Engineer: The target is RutC family protein PM1466.

Target sequence: MTKVIHTDNAPAAIGPYVQAVDLGNMLLTSGQIPVNPKTGEVPADIVAQARQSLENVKAIVEQAGLQVANIVKTTVFVKDLNDFAAVNAEYERFFKENNHPSFPARSCVEVARLPKDVGIEIEAIAVKA

Starting antibody Fv, numbered sequentially along each chain: VH: EVQLVESGGGLVKPGGSLRLSCAASGFTFSDYWMHWVRQTPEKRLEWVATIRRDGSEQYFPDSVKGRFTISRDNAKNSLYLQMNSLRAEDTAVYYCARQLKFSFWYPDNALDVWGQGTTVTVSS VL: DIVMTQTPLSLSVTPGQPASISCKSSQRPKYEYLNKYFNWYLQKPGQSPQLLIYYISVRASGVPDRFSGSGSGTDFTLKISRVEAEDVGVYYCMQLVFYTYTFGGGTKVEIK

In silico complex, binder last:
């Protein structure tokens, strides 16, 4: 049986989707654009956007009773892969700060356009240890 | 066949303004981030400006921030540098440079194509 | 701010002999991945700069295999295994941190 995950600490779903679905042993998050759930604003800077998207994923994962260390896969959607170095640096910092034992498996792809014309969107898969 | 050709350099007095142009050919200009790099009379290379391929964001060092503006017209394959409030230390050869296309194996933002440069002299 | 210091400032090399150029960053980038964004450029007499090495050690297209780059931390090296007449010019190192490009002061290479 699937279970819908919702938290006010990540942007609310504003359409026909949920923040995450819990399959029991596995959690699948929706793609998280870098909207601050408290202010509704998107940071101008791509590094700050990467951080906000990751914090939104973290909030959803924690609502499901898991931790960042339980994330096994991320997919990173970027508007411009020329931001890869800057995004990578913040991504590395985020997972290290959150005591991830290594890094998740990752896909990083360039897309034509993201919702609200943001520069980055991140989704995650987490598993229960 | 890949070519970058700068123009618009010249002699200008301190406090003056100048607009540089860079004409691109032999590649899909709109796929590339573009830069301006200058070379001082002392032969030092200094990064001056960066613009994203769609023109949506620009980056500058503190030494020129607020005085210089970078822009592009992808329909005309053209890059521009507007320089205002010019100072003697802005005297240099200004190069237009193309950023290396992204490579997953070696993801670097190196500058793989440079123009021949245009000379800007700021002097009384 | 990062300062890139190149040594030597100039060198004079007999054709066929090796050459080595050092570049030292004034501070280590705090992110592991940013340490890899290090380039070498060559400016031949009367020409504009051209990309020689990127990603510390990857030769740009058309660059002969006698050129090699290495380094880590704050210390980077360009080596030319056998200098040829066409290798004369000024060599510049460069480090990229986020969106900021910082060039070294240059090393002039001449043939004896």
């Amino acid at each position: 049986m699937t279970k819908v995950i919702h938290t006010d600490n990540a942007p609310a779903a504003i359409g026909p989707y949920v923040q995450a679905v819990d399959l029991g042993n596995m959690l699948l998050t929706s793609g998280q654009i870098p909207v601050n759930p408290k202010t509704g604003e998107v940071p101008a800077d791509i590094v700050a956007q990467a951080r906000q998207s990751l914090e939104n994923v973290k909030a959803i994962v924690e609502q499901a009773g898991l931790q960042v260390a339980n994330i096994v896969k991320t997919t990173v959607f970027v508007k411009d892969l020329n931001d890869f170095a800057a995004v990578n640096a913040e991504y590395e910092r985020f997972f290290k700060e959150n005591n991830h034992p290594s890094f998740p498996a990752r896909s990083c792809v360039e897309v034509a356009r993201l919702p609200k014309d943001v520069g980055i969107e991140i989704e995650a898969i987490a598993v229960k240890a | 066949e890949v070519q970058l050709v700068e123009s618009g350099g010249g002699l200008v007095k301190p406090g003056g303004s100048l607009r540089l142009s860079c004409a691109a050919s032999g590649f899909t200009f709109s796929d590339y981030w573009m830069h301006w790099v200058r070379q001082t009379p002392e032969k030092r290379l200094e990064w001056v400006a960066t613009i994203r391929r769609d023109g949506s964001e620009q980056y500058f060092p503190d030494s020129v921030k607020g005085r210089f503006t970078i822009s592009r017209d992808n329909a005309k394959n053209s890059l521009y540098l507007q320089m205002n409030s010019l100072r003697a230390e802005d005297t240099a050869v200004y190069y237009c440079a193309r950023q290396l296309k992204f490579s997953f194996w070696y993801p670097d933002n190196a500058l793989d194509v440079w123009g021949q440069g245009t000379t800007v002299t700021v002097s009384s | 701010d990062i300062v890139m210091t190149q040594t030597p400032l100039s060198l004079s090399v007999t054709p066929g002999q090796p050459a080595s150029i050092s570049c030292k960053s004034s501070q280590r980038p705090k992110y592991e991945y940013l340490n890899k964004y290090f380039n070498w450029y060559l400016q031949k007499p009367g020409q504009s700069p051209q990309l020689l090495i990127y990603y510390i050690s990857v030769r740009a297209s058309g660059v002969p295999d006698r050129f090699s780059g290495s380094g880590s931390g704050t210390d980077f090296t360009l080596k030319i295994s056998r200098v040829e007449a066409e290798d004369v010019g000024v060599y510049y190192c460069m480090q990229l941190v986020f969106y900021t490009y910082t060039f070294g002061g240059g090393t002039k290479v001449e043939i004896k």

Analyst: Every structure and binding effect discussed here is a computational prediction, not a measurement.

Engineer: The first trial is heavy-chain D54→W in CDR-H2, where the aspartate only grazes target K79. Is it predicted to weaken the interaction?

Analyst: Yes, severely, so the starting design stays. No reliable bound structure emerges to explain why. Tryptophan may be too bulky, or the negative charge near the lysine may matter.

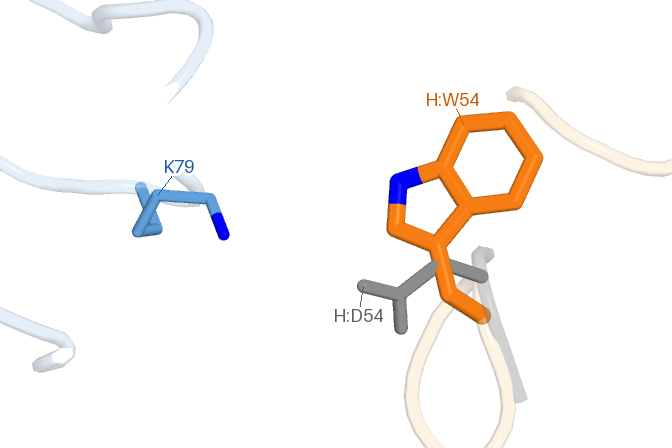
Heavy-chain D54→W beside target K79, with the old side chain gray, the new one orange and target residues blue. Here and below, any dashes link polar atoms that lie close in one sampled model; some don't hold up in repeat predictions, and the text doesn't count them.

Engineer: Light-chain Y33→W replaces a CDR-L1 tyrosine that brushes target N88 and E92. Would dropping it mean missing a better binder?

Analyst: Yes, keep it; predicted binding improves, making this the best design so far. Tryptophan lies against target A85, N88 and A89 and hydrogen-bonds to E92. Its larger ring probably covers the helix better, with the small alanines allowing a close approach.

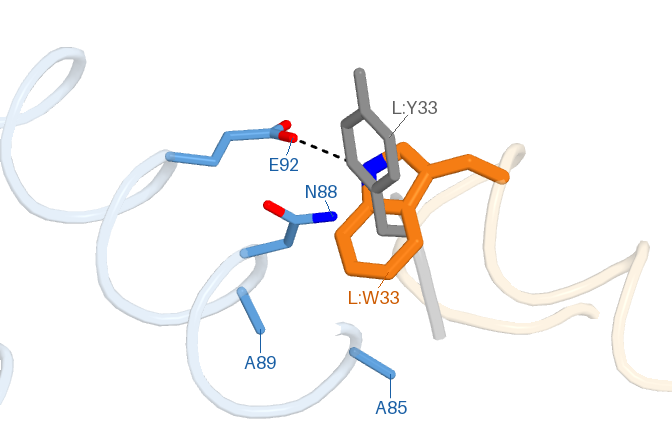
Light-chain Y33→W with target A85, N88, A89 and E92.

Engineer: Next is heavy-chain W33→Y + R53→H. In CDR-H1, W33 hydrogen-bonds to target D80 and contacts N82 and D83. In CDR-H2, R53 forms salt bridges with target D80 and E110 and hydrogen-bonds to K79's backbone. True or false: the pair would favor binding.

Analyst: False; it is predicted to disfavor binding strongly and is set aside. The binder cannot be placed reliably. A smaller ring and a mostly neutral histidine may suit this acidic patch poorly, though their effects are inseparable here.

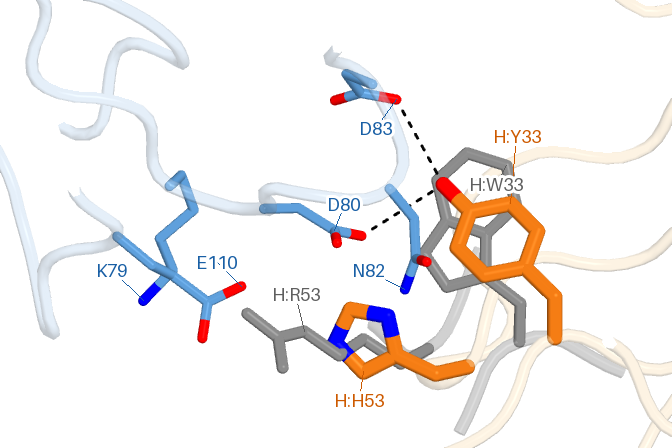
Heavy-chain W33→Y + R53→H with target K79, D80, N82, D83 and E110.

Engineer: Heavy-chain R53→K + light-chain Y31→I changes that same arginine and a CDR-L1 tyrosine, which contacts target A89 and E92 and hydrogen-bonds to A89's backbone. Does this reduce affinity?

Analyst: No, predicted affinity seems steady, and the best design so far stands. Lysine keeps only the salt bridge to target E110, and isoleucine only the contact with A89. Retaining positive charge and a nonpolar contact may be enough.

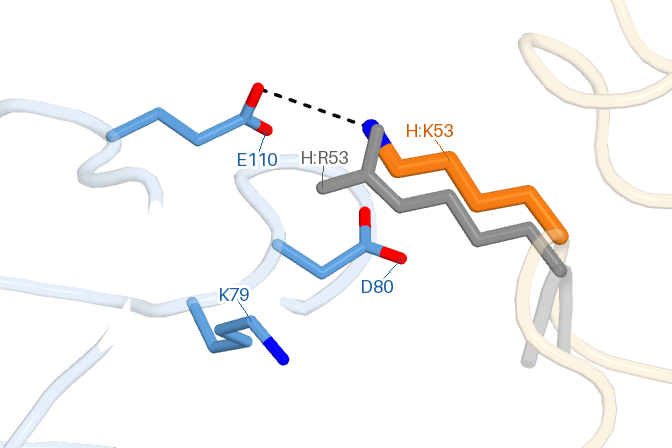
Heavy-chain R53→K with target K79, D80 and E110.

Engineer: Heavy-chain R53→Q + light-chain Y31→D starts from those same contacts. True or false: it strengthens binding.

Analyst: False; computed binding gets much weaker, so neither edit stays. With no dependable structure, I can only infer why: glutamine removes the charge facing target D80 and E110, while aspartate may be repelled by target E92.

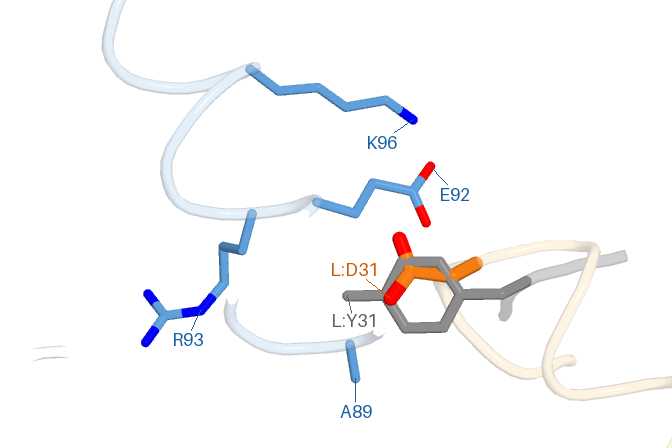
Light-chain Y31→D with target A89, E92, R93 and K96.

Engineer: Heavy-chain R53→K + F102→L alters the salt-bridging arginine and a CDR-H3 ring resting against target L81 and F84. Does it weaken the interaction?

Analyst: Yes, the predicted interaction is far weaker, and the pair is rejected. No trustworthy complex emerges. Since the lysine is tolerated alongside a different edit, suspicion falls on losing the aromatic ring, although that change is not isolated.

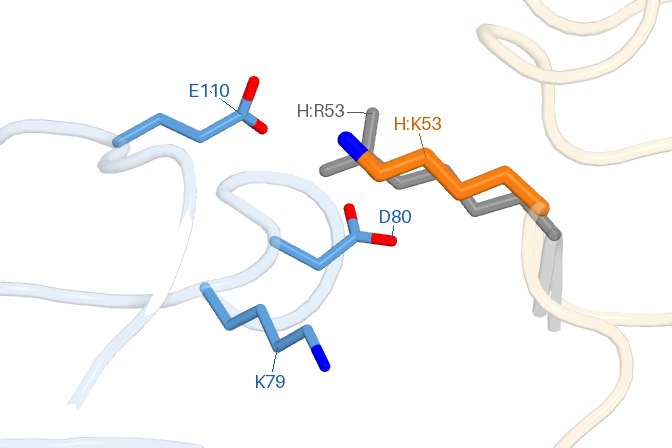
Heavy-chain R53→K near target K79, D80 and E110.

Engineer: Consider heavy-chain D108→G + light-chain W33→Y. The CDR-H3 aspartate has no persistent target contact; the tryptophan covers target A85, N88 and A89 and hydrogen-bonds to E92. Would skipping this pair cost me a better binder?

Analyst: No, drop it; predicted binding declines. Glycine makes no lasting contact either. Tyrosine meets target N88 and E92 but lacks the alanine contacts and hydrogen bond. Undoing the earlier gain plausibly explains the decline, though glycine may also loosen its loop.

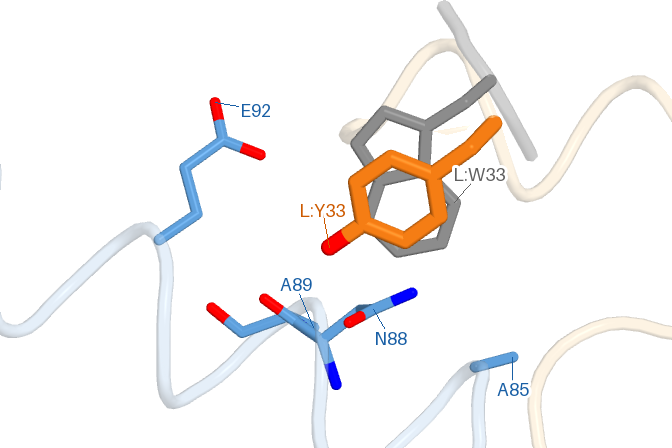
Light-chain W33→Y with target A85, N88, A89 and E92.

Engineer: Heavy-chain F102→I + F104→Y changes CDR-H3, where F102 contacts target L81 and F84, and the binder's F104 contacts target C108. True or false: relative to the best design so far, this would favor binding.

Analyst: False; it is expected to disfavor binding and is not kept. Isoleucine retains target L81 but loses F84, and tyrosine has no stable contact. Phenylalanine's flat, nonpolar ring probably fits this hydrophobic patch better.

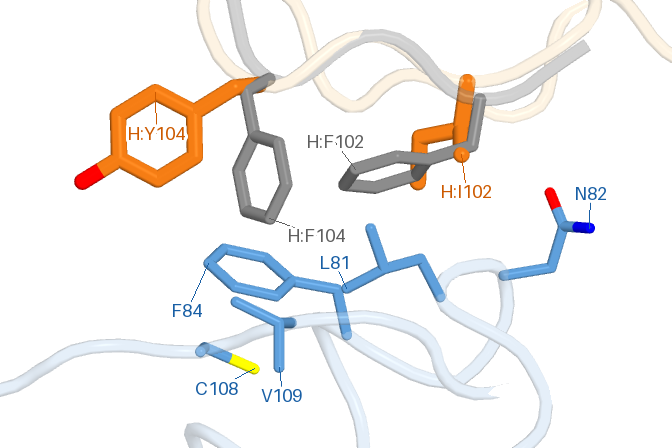
Heavy-chain F102→I + F104→Y with target L81, F84 and C108.

Engineer: In CDR-H2, heavy-chain R52→N + R53→N replaces the arginine paired with target D83 and the one paired with target D80 and E110. Does affinity fall?

Analyst: Yes, predicted affinity seems to fall sharply, so both arginines stay. The bound arrangement is uncertain, but short, neutral asparagines cannot form salt bridges, which likely explains the loss.

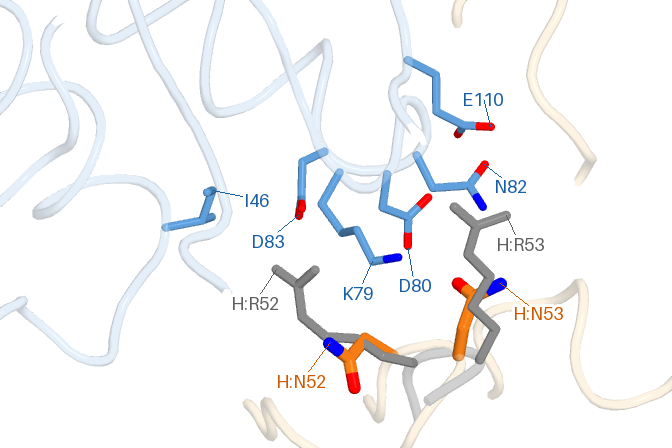
Heavy-chain R52→N + R53→N with target D80, D83 and E110.

Engineer: Now heavy-chain E57→Q + light-chain K30→E. The CDR-H2 glutamate skims target A44 and D45, while the CDR-L1 lysine has no regular target partner. True or false: this strengthens binding.

Analyst: True, modelled binding improves, and both edits carry forward. Glutamine hydrogen-bonds to target A44's backbone, and the new glutamate forms a salt bridge with target R93. Each edit may also ease repulsion, near target D45 and R93 respectively, but neither can take sole credit.

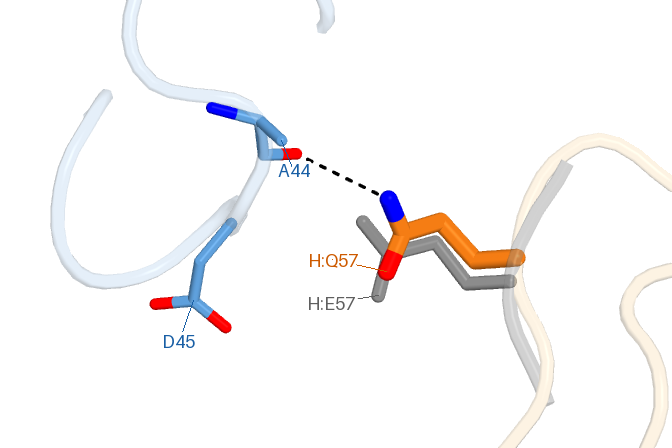
Heavy-chain E57→Q with target A44 and D45.

Engineer: Heavy-chain Q57→I + P107→F replaces that glutamine bonded to target A44 and a CDR-H3 proline lying against target F84. Does it weaken the interaction?

Analyst: Yes, the prediction is far weaker, so both edits are discarded. Isoleucine scarcely reaches target A44, phenylalanine only brushes L81 and F84, and light-chain E30 loses its salt bridge. Isoleucine's side chain cannot hydrogen-bond, and proline may be needed to shape its loop.

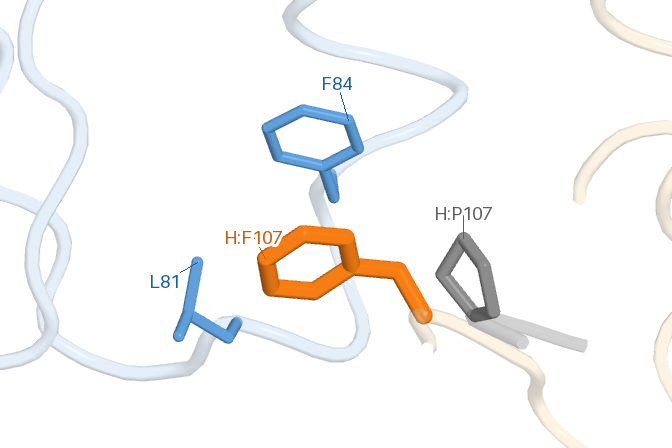
Heavy-chain P107→F with target L81 and F84.

Engineer: Take heavy-chain R53→H + light-chain Y99→I. The arginine pairs with target D80 and E110; the CDR-L3 tyrosine hydrogen-bonds to target D83 and contacts A86. If I drop this trial, do I miss a better binder?

Analyst: No, drop it; computed binding declines steeply. Histidine only hydrogen-bonds to target D80, and isoleucine hardly reaches A86. The binder shifts, gaining some contacts but losing the salt bridge to target R93. Removing polar anchors from both chains probably unsettles the fit.

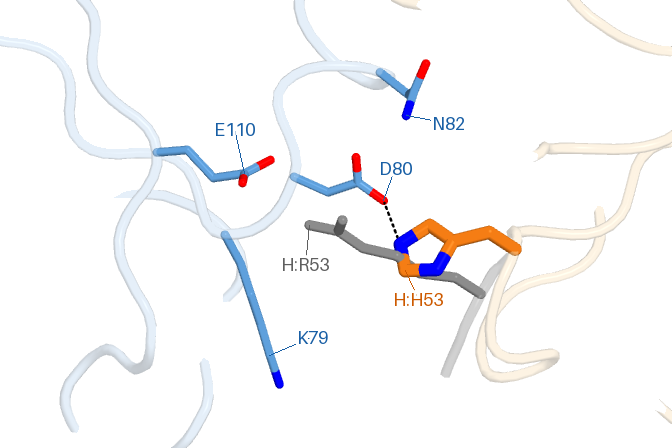
Heavy-chain R53→H with target K79, D80, N82 and E110.

Engineer: Next is heavy-chain N109→K + light-chain Y31→F. The CDR-H3 asparagine hydrogen-bonds to target N82's backbone. The tyrosine contacts target A89, E92 and K96 and hydrogen-bonds to R93's backbone. True or false: the pair would favor binding.

Analyst: True, by prediction, and it becomes the best design so far. Lysine keeps the backbone bond and also rests against target N82. Phenylalanine contacts target A89, E92 and R93 without the hydrogen bond. Better packing may outweigh the missing hydroxyl, though either edit could drive the gain.

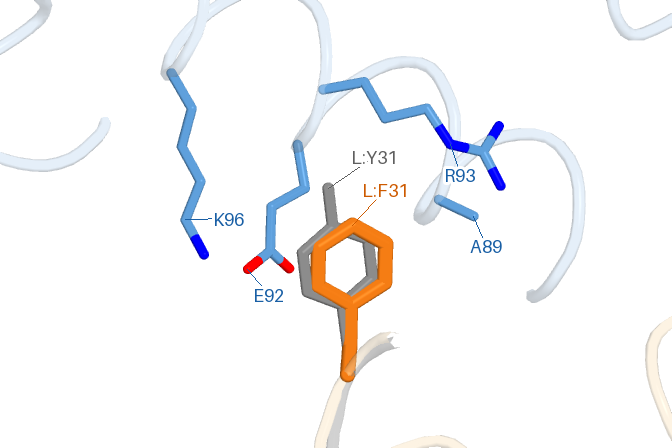
Light-chain Y31→F with target A89, E92, R93 and K96.

Engineer: Heavy-chain W33→H + light-chain F31→R replaces the tryptophan against target D80 and N82 and the phenylalanine against target A89, E92 and R93. Does it reduce affinity?

Analyst: Yes, predicted affinity seems to drop greatly, so neither is adopted. Histidine still hydrogen-bonds to target D80 and contacts N82, but no longer packs against D80. Arginine gains a salt bridge with target E92 but leaves A89. Heavy-chain R53 also loses its bridge to target D80, which heavy-chain R52 picks up. The new charge pairs apparently cannot repay the lost contacts.

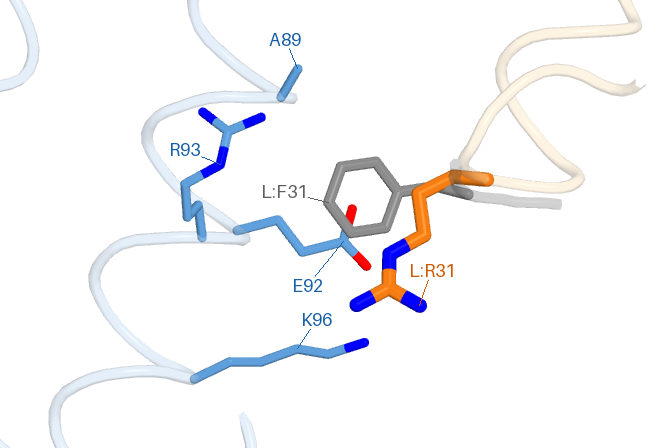
Light-chain F31→R with target A89, E92, R93 and K96.

Engineer: In CDR-H3, heavy-chain Q99→T + F102→Y changes a glutamine hydrogen-bonded to target N82 and the ring against target L81, N82 and F84. True or false: this strengthens binding.

Analyst: False; predicted binding gets weaker, and the pair is left out. Threonine only grazes target N82, tyrosine keeps just L81, and heavy-chain F104 and P107 lose target F84. Threonine may be too short, and the tyrosine hydroxyl may disturb the hydrophobic cluster.

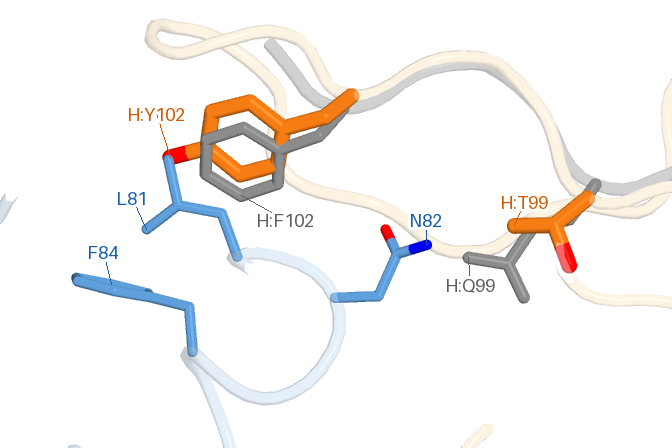
Heavy-chain Q99→T + F102→Y with target L81, N82 and F84.

Engineer: Which design is best overall?

Analyst: The one carrying heavy-chain E57→Q + N109→K and light-chain K30→E + Y31→F + Y33→W. It is predicted to bind far better than the start, with a confidently modelled interface.

Its sequence: VH: EVQLVESGGGLVKPGGSLRLSCAASGFTFSDYWMHWVRQTPEKRLEWVATIRRDGSQQYFPDSVKGRFTISRDNAKNSLYLQMNSLRAEDTAVYYCARQLKFSFWYPDKALDVWGQGTTVTVSS VL: DIVMTQTPLSLSVTPGQPASISCKSSQRPEFEWLNKYFNWYLQKPGQSPQLLIYYISVRASGVPDRFSGSGSGTDFTLKISRVEAEDVGVYYCMQLVFYTYTFGGGTKVEIK

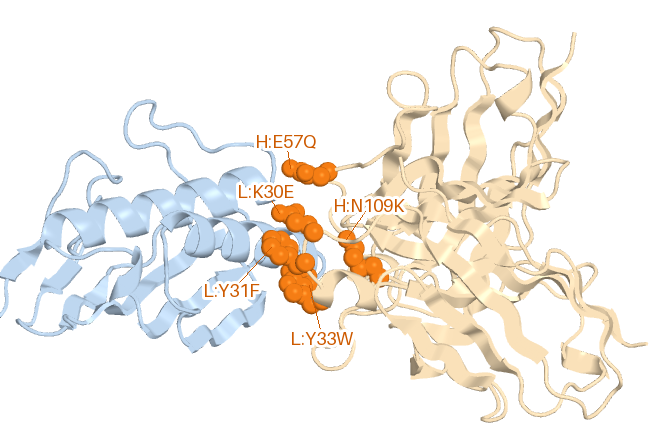
The whole final complex, with the target pale blue, the binder pale orange and side chains that differ from the start as orange spheres.

Engineer: What does this target want from a binder?

Analyst: The predictions favor positive charge at heavy-chain 52 and 53, facing target D83, D80 and E110, with heavy-chain W33 alongside. Target L81 and F84 suit nonpolar heavy-chain F102, F104 and P107. Hydrogen bonds come from heavy-chain Q99 and K109 to target N82, heavy-chain Q57 to target A44, and light-chain Y99 to target D83.

Along the target helix, they favor aromatic rings over the alanines: light-chain F31, Y37, F98 and especially W33, the only gain traced to a single edit. Light-chain E30 complements target R93.

They disfavor tryptophan at heavy-chain 54, and designs that neutralize heavy-chain 53, shrink heavy-chain W33, replace heavy-chain F102 or P107, or put a charge at light-chain 31. Apart from the first, those warnings rest on paired edits, so each position's share remains uncertain.